Student: The target is a dinitrogenase iron-molybdenum cofactor biosynthesis domain-containing protein from Thermoprotei, possibly just one domain of it.
Target sequence: MKVAAPVAKRGKELLLFPHFGRAPYFAFAEVEEGKVISVEVVENSYKEHEHGRGGGVLGLILSRKPECLVALGMGERAFEQLAEEGVKVYFYPSKEGEMPPFEQAIEAVVSGKLKEATEAVEAEEEHRGHHNRNEE
Starting binder sequence: QSLSEELREEMRELIRLFARLPEEQAEEQYRRFLAELRRIIAQATDPDEREEYIDIKSEFMTEFLRFLDEREQQ

Computed backbone of the complex, before any changes:
Amino acid sequence: MKVAAPVAKRGKELLLFPHFGRAPYFAFAEVEEGKVISVEVVENSYKEHEHGRGGGVLGLILSRKPECLVALGMGERAFEQLAEEGVKVYFYPSKEGEMPPFEQAIEAVVSGKLKEATEAVEAEEEHRGHHNRNEE
Amino acid sequence: QSLSEELREEMRELIRLFARLPEEQAEEQYRRFLAELRRIIAQATDPDEREEYIDIKSEFMTEFLRFLDEREQQ
Repeated sequence: MKVAAPVAKRGKELLLFPHFGRAPYFAFAEVEEGKVISVEVVENSYKEHEHGRGGGVLGLILSRKPECLVALGMGERAFEQLAEEGVKVYFYPSKEGEMPPFEQAIEAVVSGKLKEATEAVEAEEEHRGHHNRNEE
Repeated sequence: QSLSEELREEMRELIRLFARLPEEQAEEQYRRFLAELRRIIAQATDPDEREEYIDIKSEFMTEFLRFLDEREQQ
């Protein structure tokens, strides 16, 4: 099973990054029998998408054929496109400003602690914030 | 001067300040500016301006990680 995630680096440590399209990297973990056997880290050259090329980040992700993606949040359009391509999306809970370790997020997906998402969720949720879901 | 330019100047000042602050104080300044950026992003109505604020926030978060890493590697 291959699991993708938007990440930043702190030294050798990979951390989930809240802004999906702005993540400095994407990590792809190969998981076998509940264990991570390898991790590929790819620099996100599309984090500055100023030229209407749309889908550059999604192309980077889909080219690695992940079965799942775990994130802190993403926009509605990105979510719909990943779901249409058959990628199962999970959202990892986090507090304001927190960037949880990538390994903990993978373990949560693999252990079944996260539910597959049915709709997009914005990173760093506001207090009881279901009003203004169209805002980030 | 635009709000984006003001925020970038504030970000740069904070990043320079991190080098002179105890880690706990640097974390507090980090959280304060991050909260301000979140409010500005949530209230932004112009999509282009909102994207620029998200860029600033993303850069600020990345720079803070670099600061923490440098502090550990002394």

Tutor: None of the binders discussed here has been made or tested; the structures and the effects on binding are all computed predictions.

Student: The starting binder is the first baseline. Assess whether E72→K, near the end of the binder's helix 3, damages binding to the target.

Tutor: It does; predicted binding suffers badly, so the baseline stays as it is. E72 makes only slight contact with the target's R10, a strand residue. With K72, the model no longer settles on a reliable pose. A likely reason is charge: the edit puts a positive side chain near an arginine that is also positive.

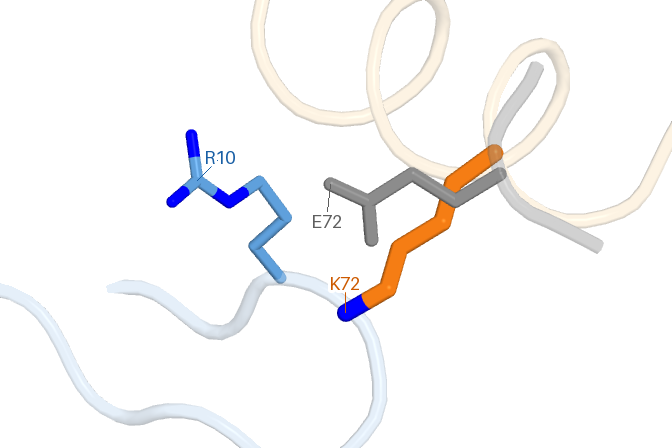
Close-up of E72→K, with the old side chain in gray, the new one in orange and the target's R10 in blue. In every panel, a dashed line is a polar contact in that particular model; a bond that most other predictions lack is treated as absent in the text.

Student: Evaluate how three edits made together affect the binder compared with the baseline: R31→K and A42→R in helix 2, and M61→I in helix 3.

Tutor: The candidate probably outperforms it, so all three edits are carried forward. At 31, neither the old nor the new side chain holds a steady target contact. A42 had none either, but R42 forms a salt bridge with the target's E96 and packs against E125. M61 sat against P18 and M99; I61 keeps both and adds F17. The acidic loops plausibly welcome the new arginine, but the whole pose also shifts, and the three edits can't be credited separately.

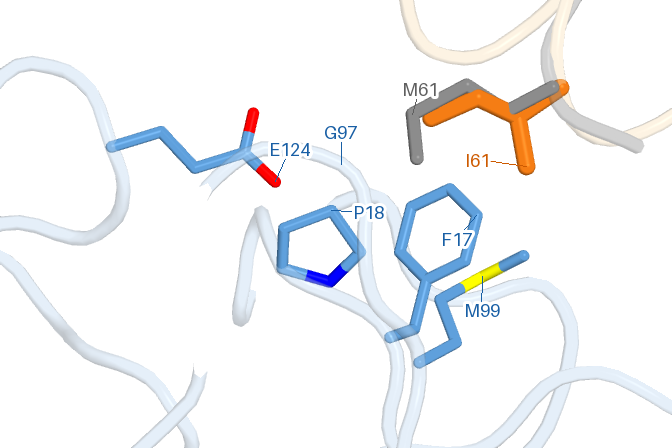
Close-up of M61→I, with the target's F17, P18, G97, M99 and E124.

Student: I'm planning to introduce I54→Q in helix 3. What happens to binding?

Tutor: Predicted binding drops sharply, and the edit is not kept. I54 packs against the target's H19 and R22. With Q54, the model gives no pose worth trusting, so its contacts can't be read. Glutamine is polar, and it probably replaces isoleucine's greasy packing poorly here.

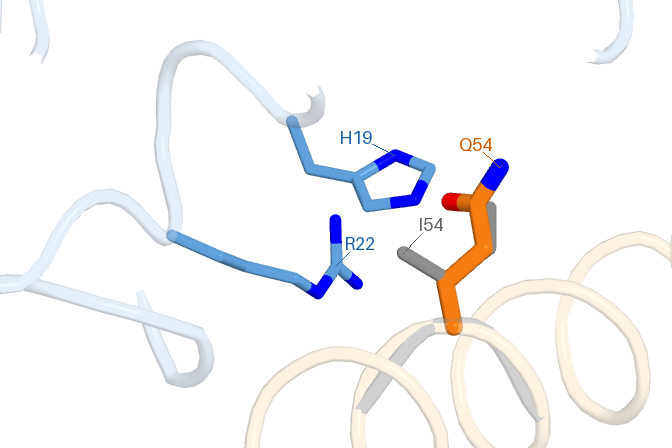
Close-up of I54→Q, laid onto the earlier design's pose, with the target's H19 and R22.

Student: Sort R38→N, in helix 2, into one of three bins: stronger binder, weaker binder, or no change.

Tutor: Stronger binder, by prediction, and N38 joins the baseline. R38 formed a salt bridge with the target's E96 and packed against E96 and E124. N38 keeps the packing but trades the salt bridge for a hydrogen bond to E96. Elsewhere, the binder's D69 now packs against R10. Losing a salt bridge would not obviously help, so the contacts alone don't explain the gain.

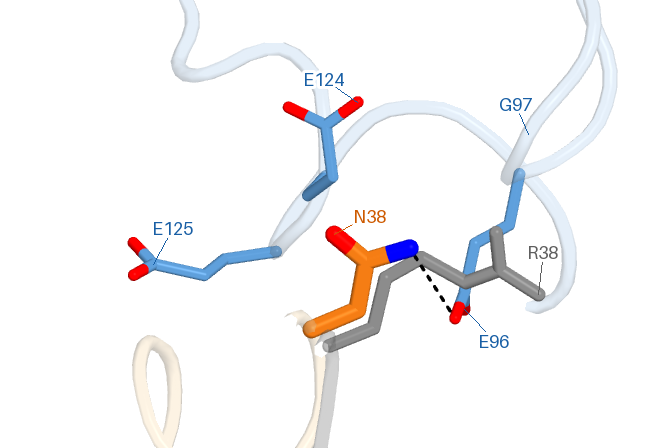
Close-up of R38→N, with the target's E96, G97, E124 and E125.

Student: We would like to know, if possible, whether L17→E, in helix 1, should be considered a downgrade from the baseline.

Tutor: No, the prediction is essentially a lateral move, and L17 stays. Neither side chain has a steady target contact. The model does show N38 packing against the target's E125 and K57 forming a salt bridge with it, but those additions bring no predicted gain. Position 17 seems to lie outside the working interface.

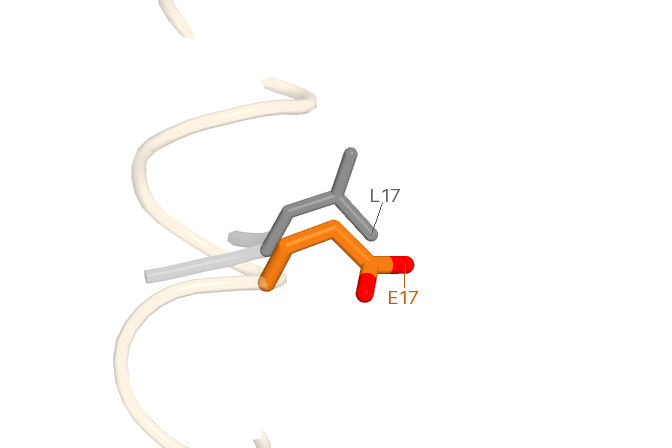
Close-up of L17→E, where no target residue is close enough to be drawn.

Student: Assess whether A35→N in helix 2 and L65→F in helix 3, made together, damage binding.

Tutor: They do; predicted binding suffers heavily, and neither edit is kept. In the baseline, A35 only grazes the target's E96, while L65 packs against R10 and M99. The candidate has no dependable pose, so nothing shows which edit is to blame.

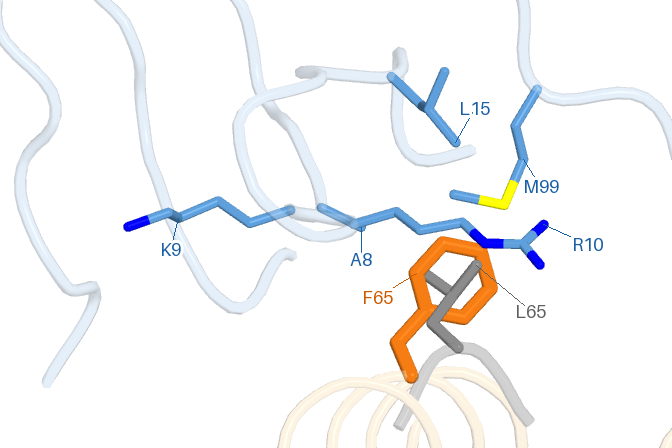
Close-up of L65→F in the candidate that also carries A35→N, with the target's A8, K9, R10, L15 and M99.

Student: Then evaluate how L65→F affects the binder on its own, compared with the baseline.

Tutor: It probably underperforms by a wide margin, so L65 stays. This edit alone is enough for a large predicted loss, though A35→N may have added harm of its own. F65 actually touches more of the target: A8, K9, R10, L15 and M99. Meanwhile N38 loses its hydrogen bond to E96, E51 loses a backbone hydrogen bond to R22, and D69 no longer packs against R10. Perhaps the larger ring fits only at the expense of contacts elsewhere.

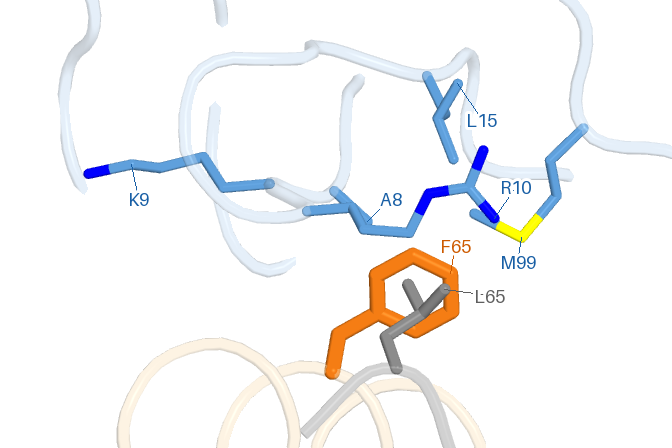
Close-up of L65→F as a single edit, with the target's A8, K9, R10, L15 and M99.

Student: I'm planning to introduce D69→L, also in helix 3. What happens to binding?

Tutor: Predicted binding falls steeply, and D69 stays. Its side chain hydrogen-bonds to the backbone of the target's G11 and packs against R10. The leucine version has no reliable pose. Leucine can neither make that hydrogen bond nor offer a negative charge beside R10, which probably accounts for much of the loss.

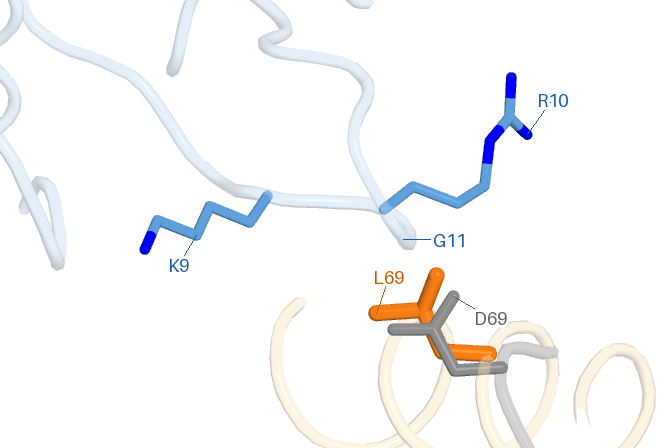
Close-up of D69→L, laid onto the earlier design's pose, with the target's K9, R10 and G11.

Student: Sort this pair into stronger binder, weaker binder, or no change: A35→I in helix 2 and E72→D in helix 3.

Tutor: Stronger binder, as modelled, and both edits enter the baseline. I35 still only brushes the target's E96, as A35 did. E72 had no steady contact in this baseline, whereas D72 forms a salt bridge with R10. That pairing of opposite charges is the clearest visible change, but the two edits came together, so the credit stays shared.

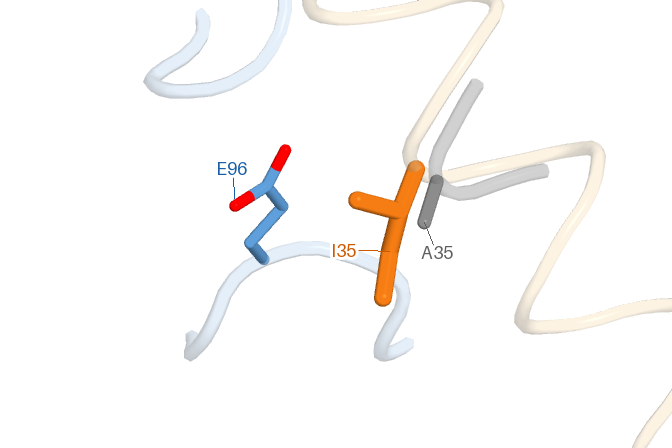
Close-up of A35→I, with the target's E96.

Student: We would like to know, if possible, whether the E23→I candidate, changed in helix 2, is a downgrade from the baseline.

Tutor: No, it is predicted to be about level, and E23 stays. E23 makes only marginal contact with the target's R10, and I23 makes no steady contact at all. With so little interaction to lose, a flat result is unsurprising.

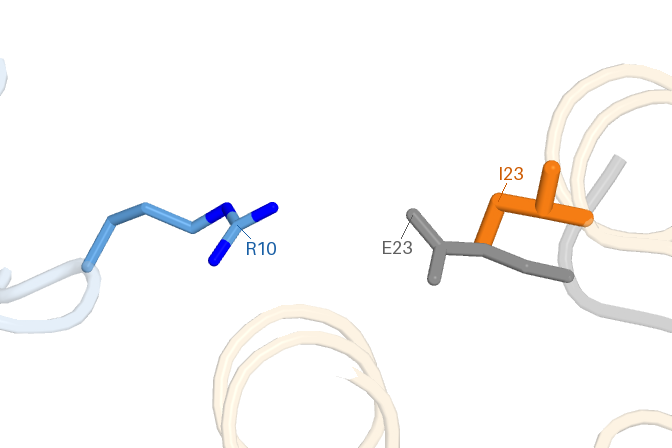
Close-up of E23→I, with the target's R10.

Student: Assess whether K57→F and D72→T, both in helix 3 and made together, damage binding.

Tutor: They do; predicted binding suffers, and both edits are dropped. K57 hydrogen-bonds to the target's H19, packs against it and forms a salt bridge with E125. F57 packs against P18 and H19 but has no polar side-chain group to replace the other two. T72 loses the salt bridge to R10, as an uncharged side chain must. The pose shifts too: I41 and R42 now pack against E124, while R42 leaves E125. How much each edit costs is unresolved.

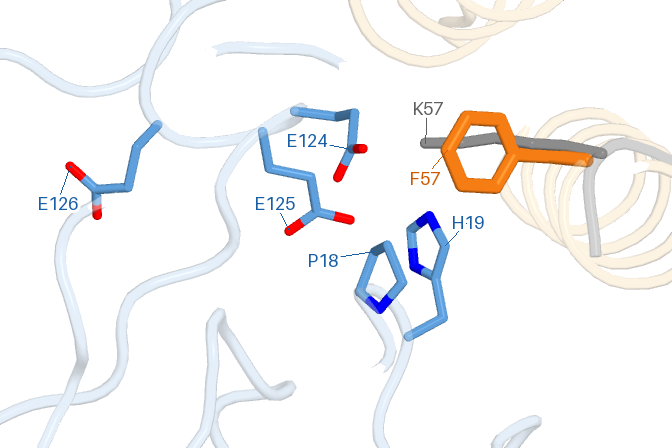
Close-up of K57→F, with the target's P18, H19, E124, E125 and E126.

Student: Evaluate how R42→Y, in helix 2, affects the binder compared with the baseline.

Tutor: It probably underperforms, so R42 remains. That arginine forms a salt bridge with the target's E96, hydrogen-bonds through its side chain to the backbone of E125, and packs against E125 and E126. Y42 loses all of this and just grazes H131. Tyrosine carries no positive charge to answer these glutamates, a likely reason for the drop.

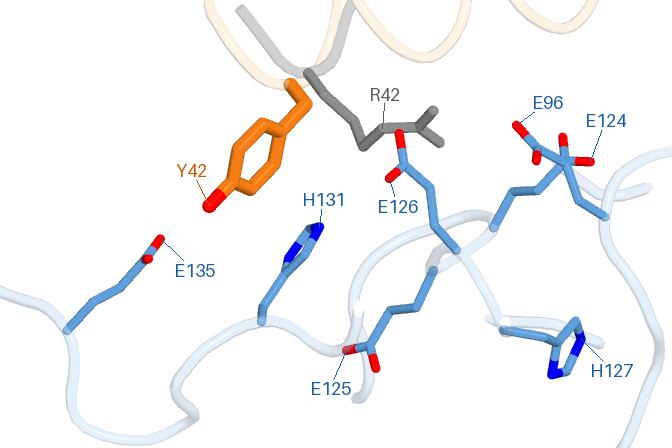
Close-up of R42→Y, with the target's E96, E124, E125, E126, H127, H131 and E135.

Student: I'm planning to introduce K57→N. What happens to binding?

Tutor: Predicted binding increases, and N57 becomes part of the baseline. N57 keeps the hydrogen bond to the target's H19 and the packing against it, but gives up lysine's salt bridge with E125. The pose shifts, K31 gains a salt bridge with E98, and R42 packs against E124. Those gains may outweigh the lost one, though the contacts can't prove it.

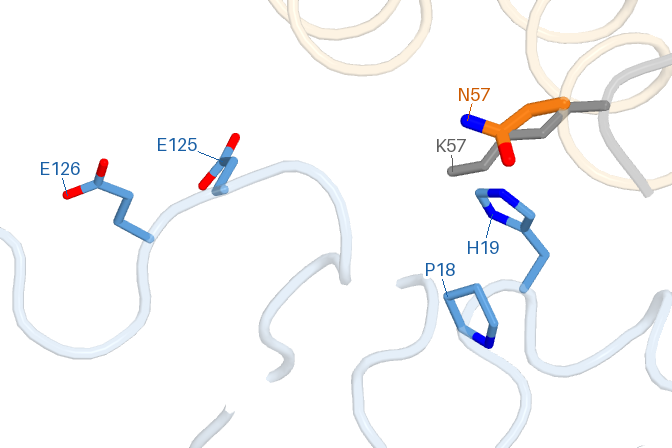
Close-up of K57→N, with the target's P18, H19, E125 and E126.

Student: Sort E51→D, in helix 3, into stronger binder, weaker binder, or no change.

Tutor: No change is predicted, and E51 stays. Both side chains form a salt bridge with the target's R22, a helix residue. S58 stops packing against R22, with no visible penalty. The preserved negative charge probably matters more here than the side chain's length.

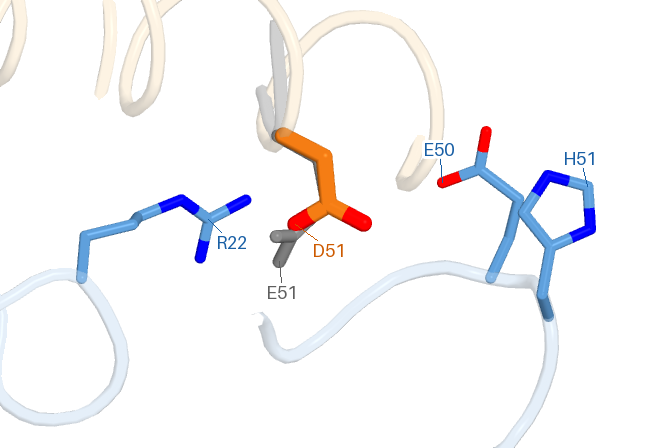
Close-up of E51→D, with the target's R22, E50 and H51.

Student: We would like to know, if possible, whether R42→Q and E51→H, made together, give a downgrade from the baseline.

Tutor: Yes, a predicted downgrade, so neither is kept. R42 has a salt bridge with the target's E96, a side-chain hydrogen bond to the backbone of E124, and packing against E124 and E125. Q42 retains only packing against E124. H51 barely reaches R22, so E51's salt bridge is gone, as is K31's with E98. Lost charge pairing is the likely theme, but the split between the two edits is unknown.

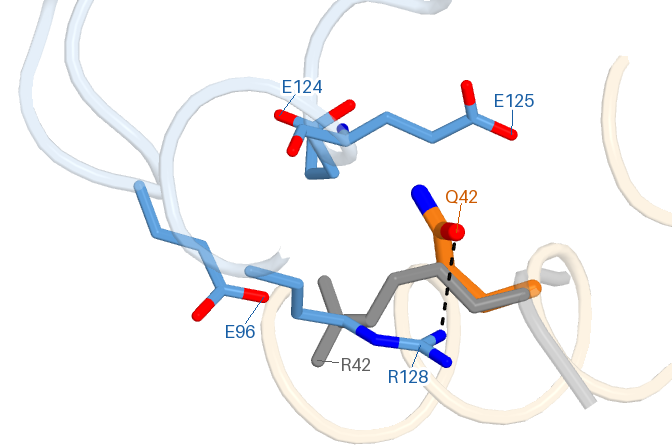
Close-up of R42→Q, with the target's E96, E124, E125 and R128.

Student: Assess whether L65→Y, in helix 3, damages binding.

Tutor: It does; predicted binding suffers, and L65 stays. Y65 keeps L65's packing against the target's R10 and M99 and adds L15. But K31 loses its salt bridge with E98, I35 no longer packs against E96, and R42 no longer packs against E124. As with phenylalanine, a bulky aromatic gains local contact while contacts elsewhere disappear.

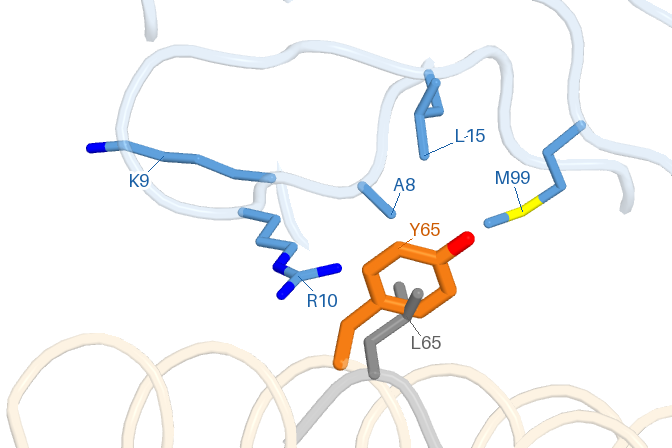
Close-up of L65→Y, with the target's A8, K9, R10, L15 and M99.

Student: Which design comes out on top, and what separates it from the start?

Tutor: The best is the baseline that took in K57→N. It carries R31→K, A35→I, R38→N, A42→R, K57→N, M61→I and E72→D, and is predicted to be far better than the starting binder.
Best design sequence: QSLSEELREEMRELIRLFARLPEEQAEEQYKRFLIELNRIIRQATDPDEREEYIDINSEFITEFLRFLDERDQQ

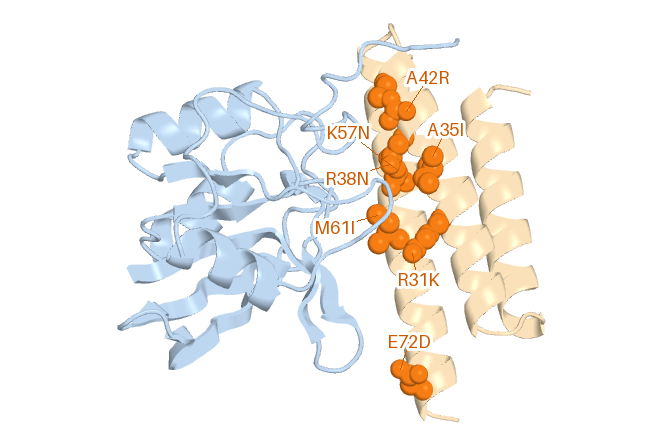
The whole final complex, with the target in pale blue, the binder in pale orange and the side chains that differ from the start as orange spheres.

Student: So what does this target want from a binder?

Tutor: The predictions favor matching two kinds of surface. Around the target's arginines, they favor acidic side chains. D69 looks important beside R10 and G11, and leucine there is costly. At 72, lysine is strongly disfavored; aspartate pairs with R10, though it was only tried alongside another edit. At 51, glutamate and aspartate do equally well against R22.

Facing the glutamates of the target's loops, position 42 favors arginine. Tyrosine is worse on its own, and glutamine is worse in a joint edit. More positive charge is not always better, though: asparagine beats arginine at 38 and lysine at 57, keeping hydrogen bonds to E96 and H19 respectively.

The greasy contacts need the right shape as well as the right character. Keep leucine at 65, where both aromatics lose, and isoleucine at 54, where glutamine fails. Isoleucine at 61 packs well against F17, P18 and M99, but its own contribution was never isolated, nor was that of isoleucine at 35. Positions 17 and 23 tolerated the one change tried at each, so they offer little leverage.

Above all, avoid positive charge beside R10, and don't judge an edit by its local contacts alone: a side chain can touch more of the target and still be predicted to weaken the whole.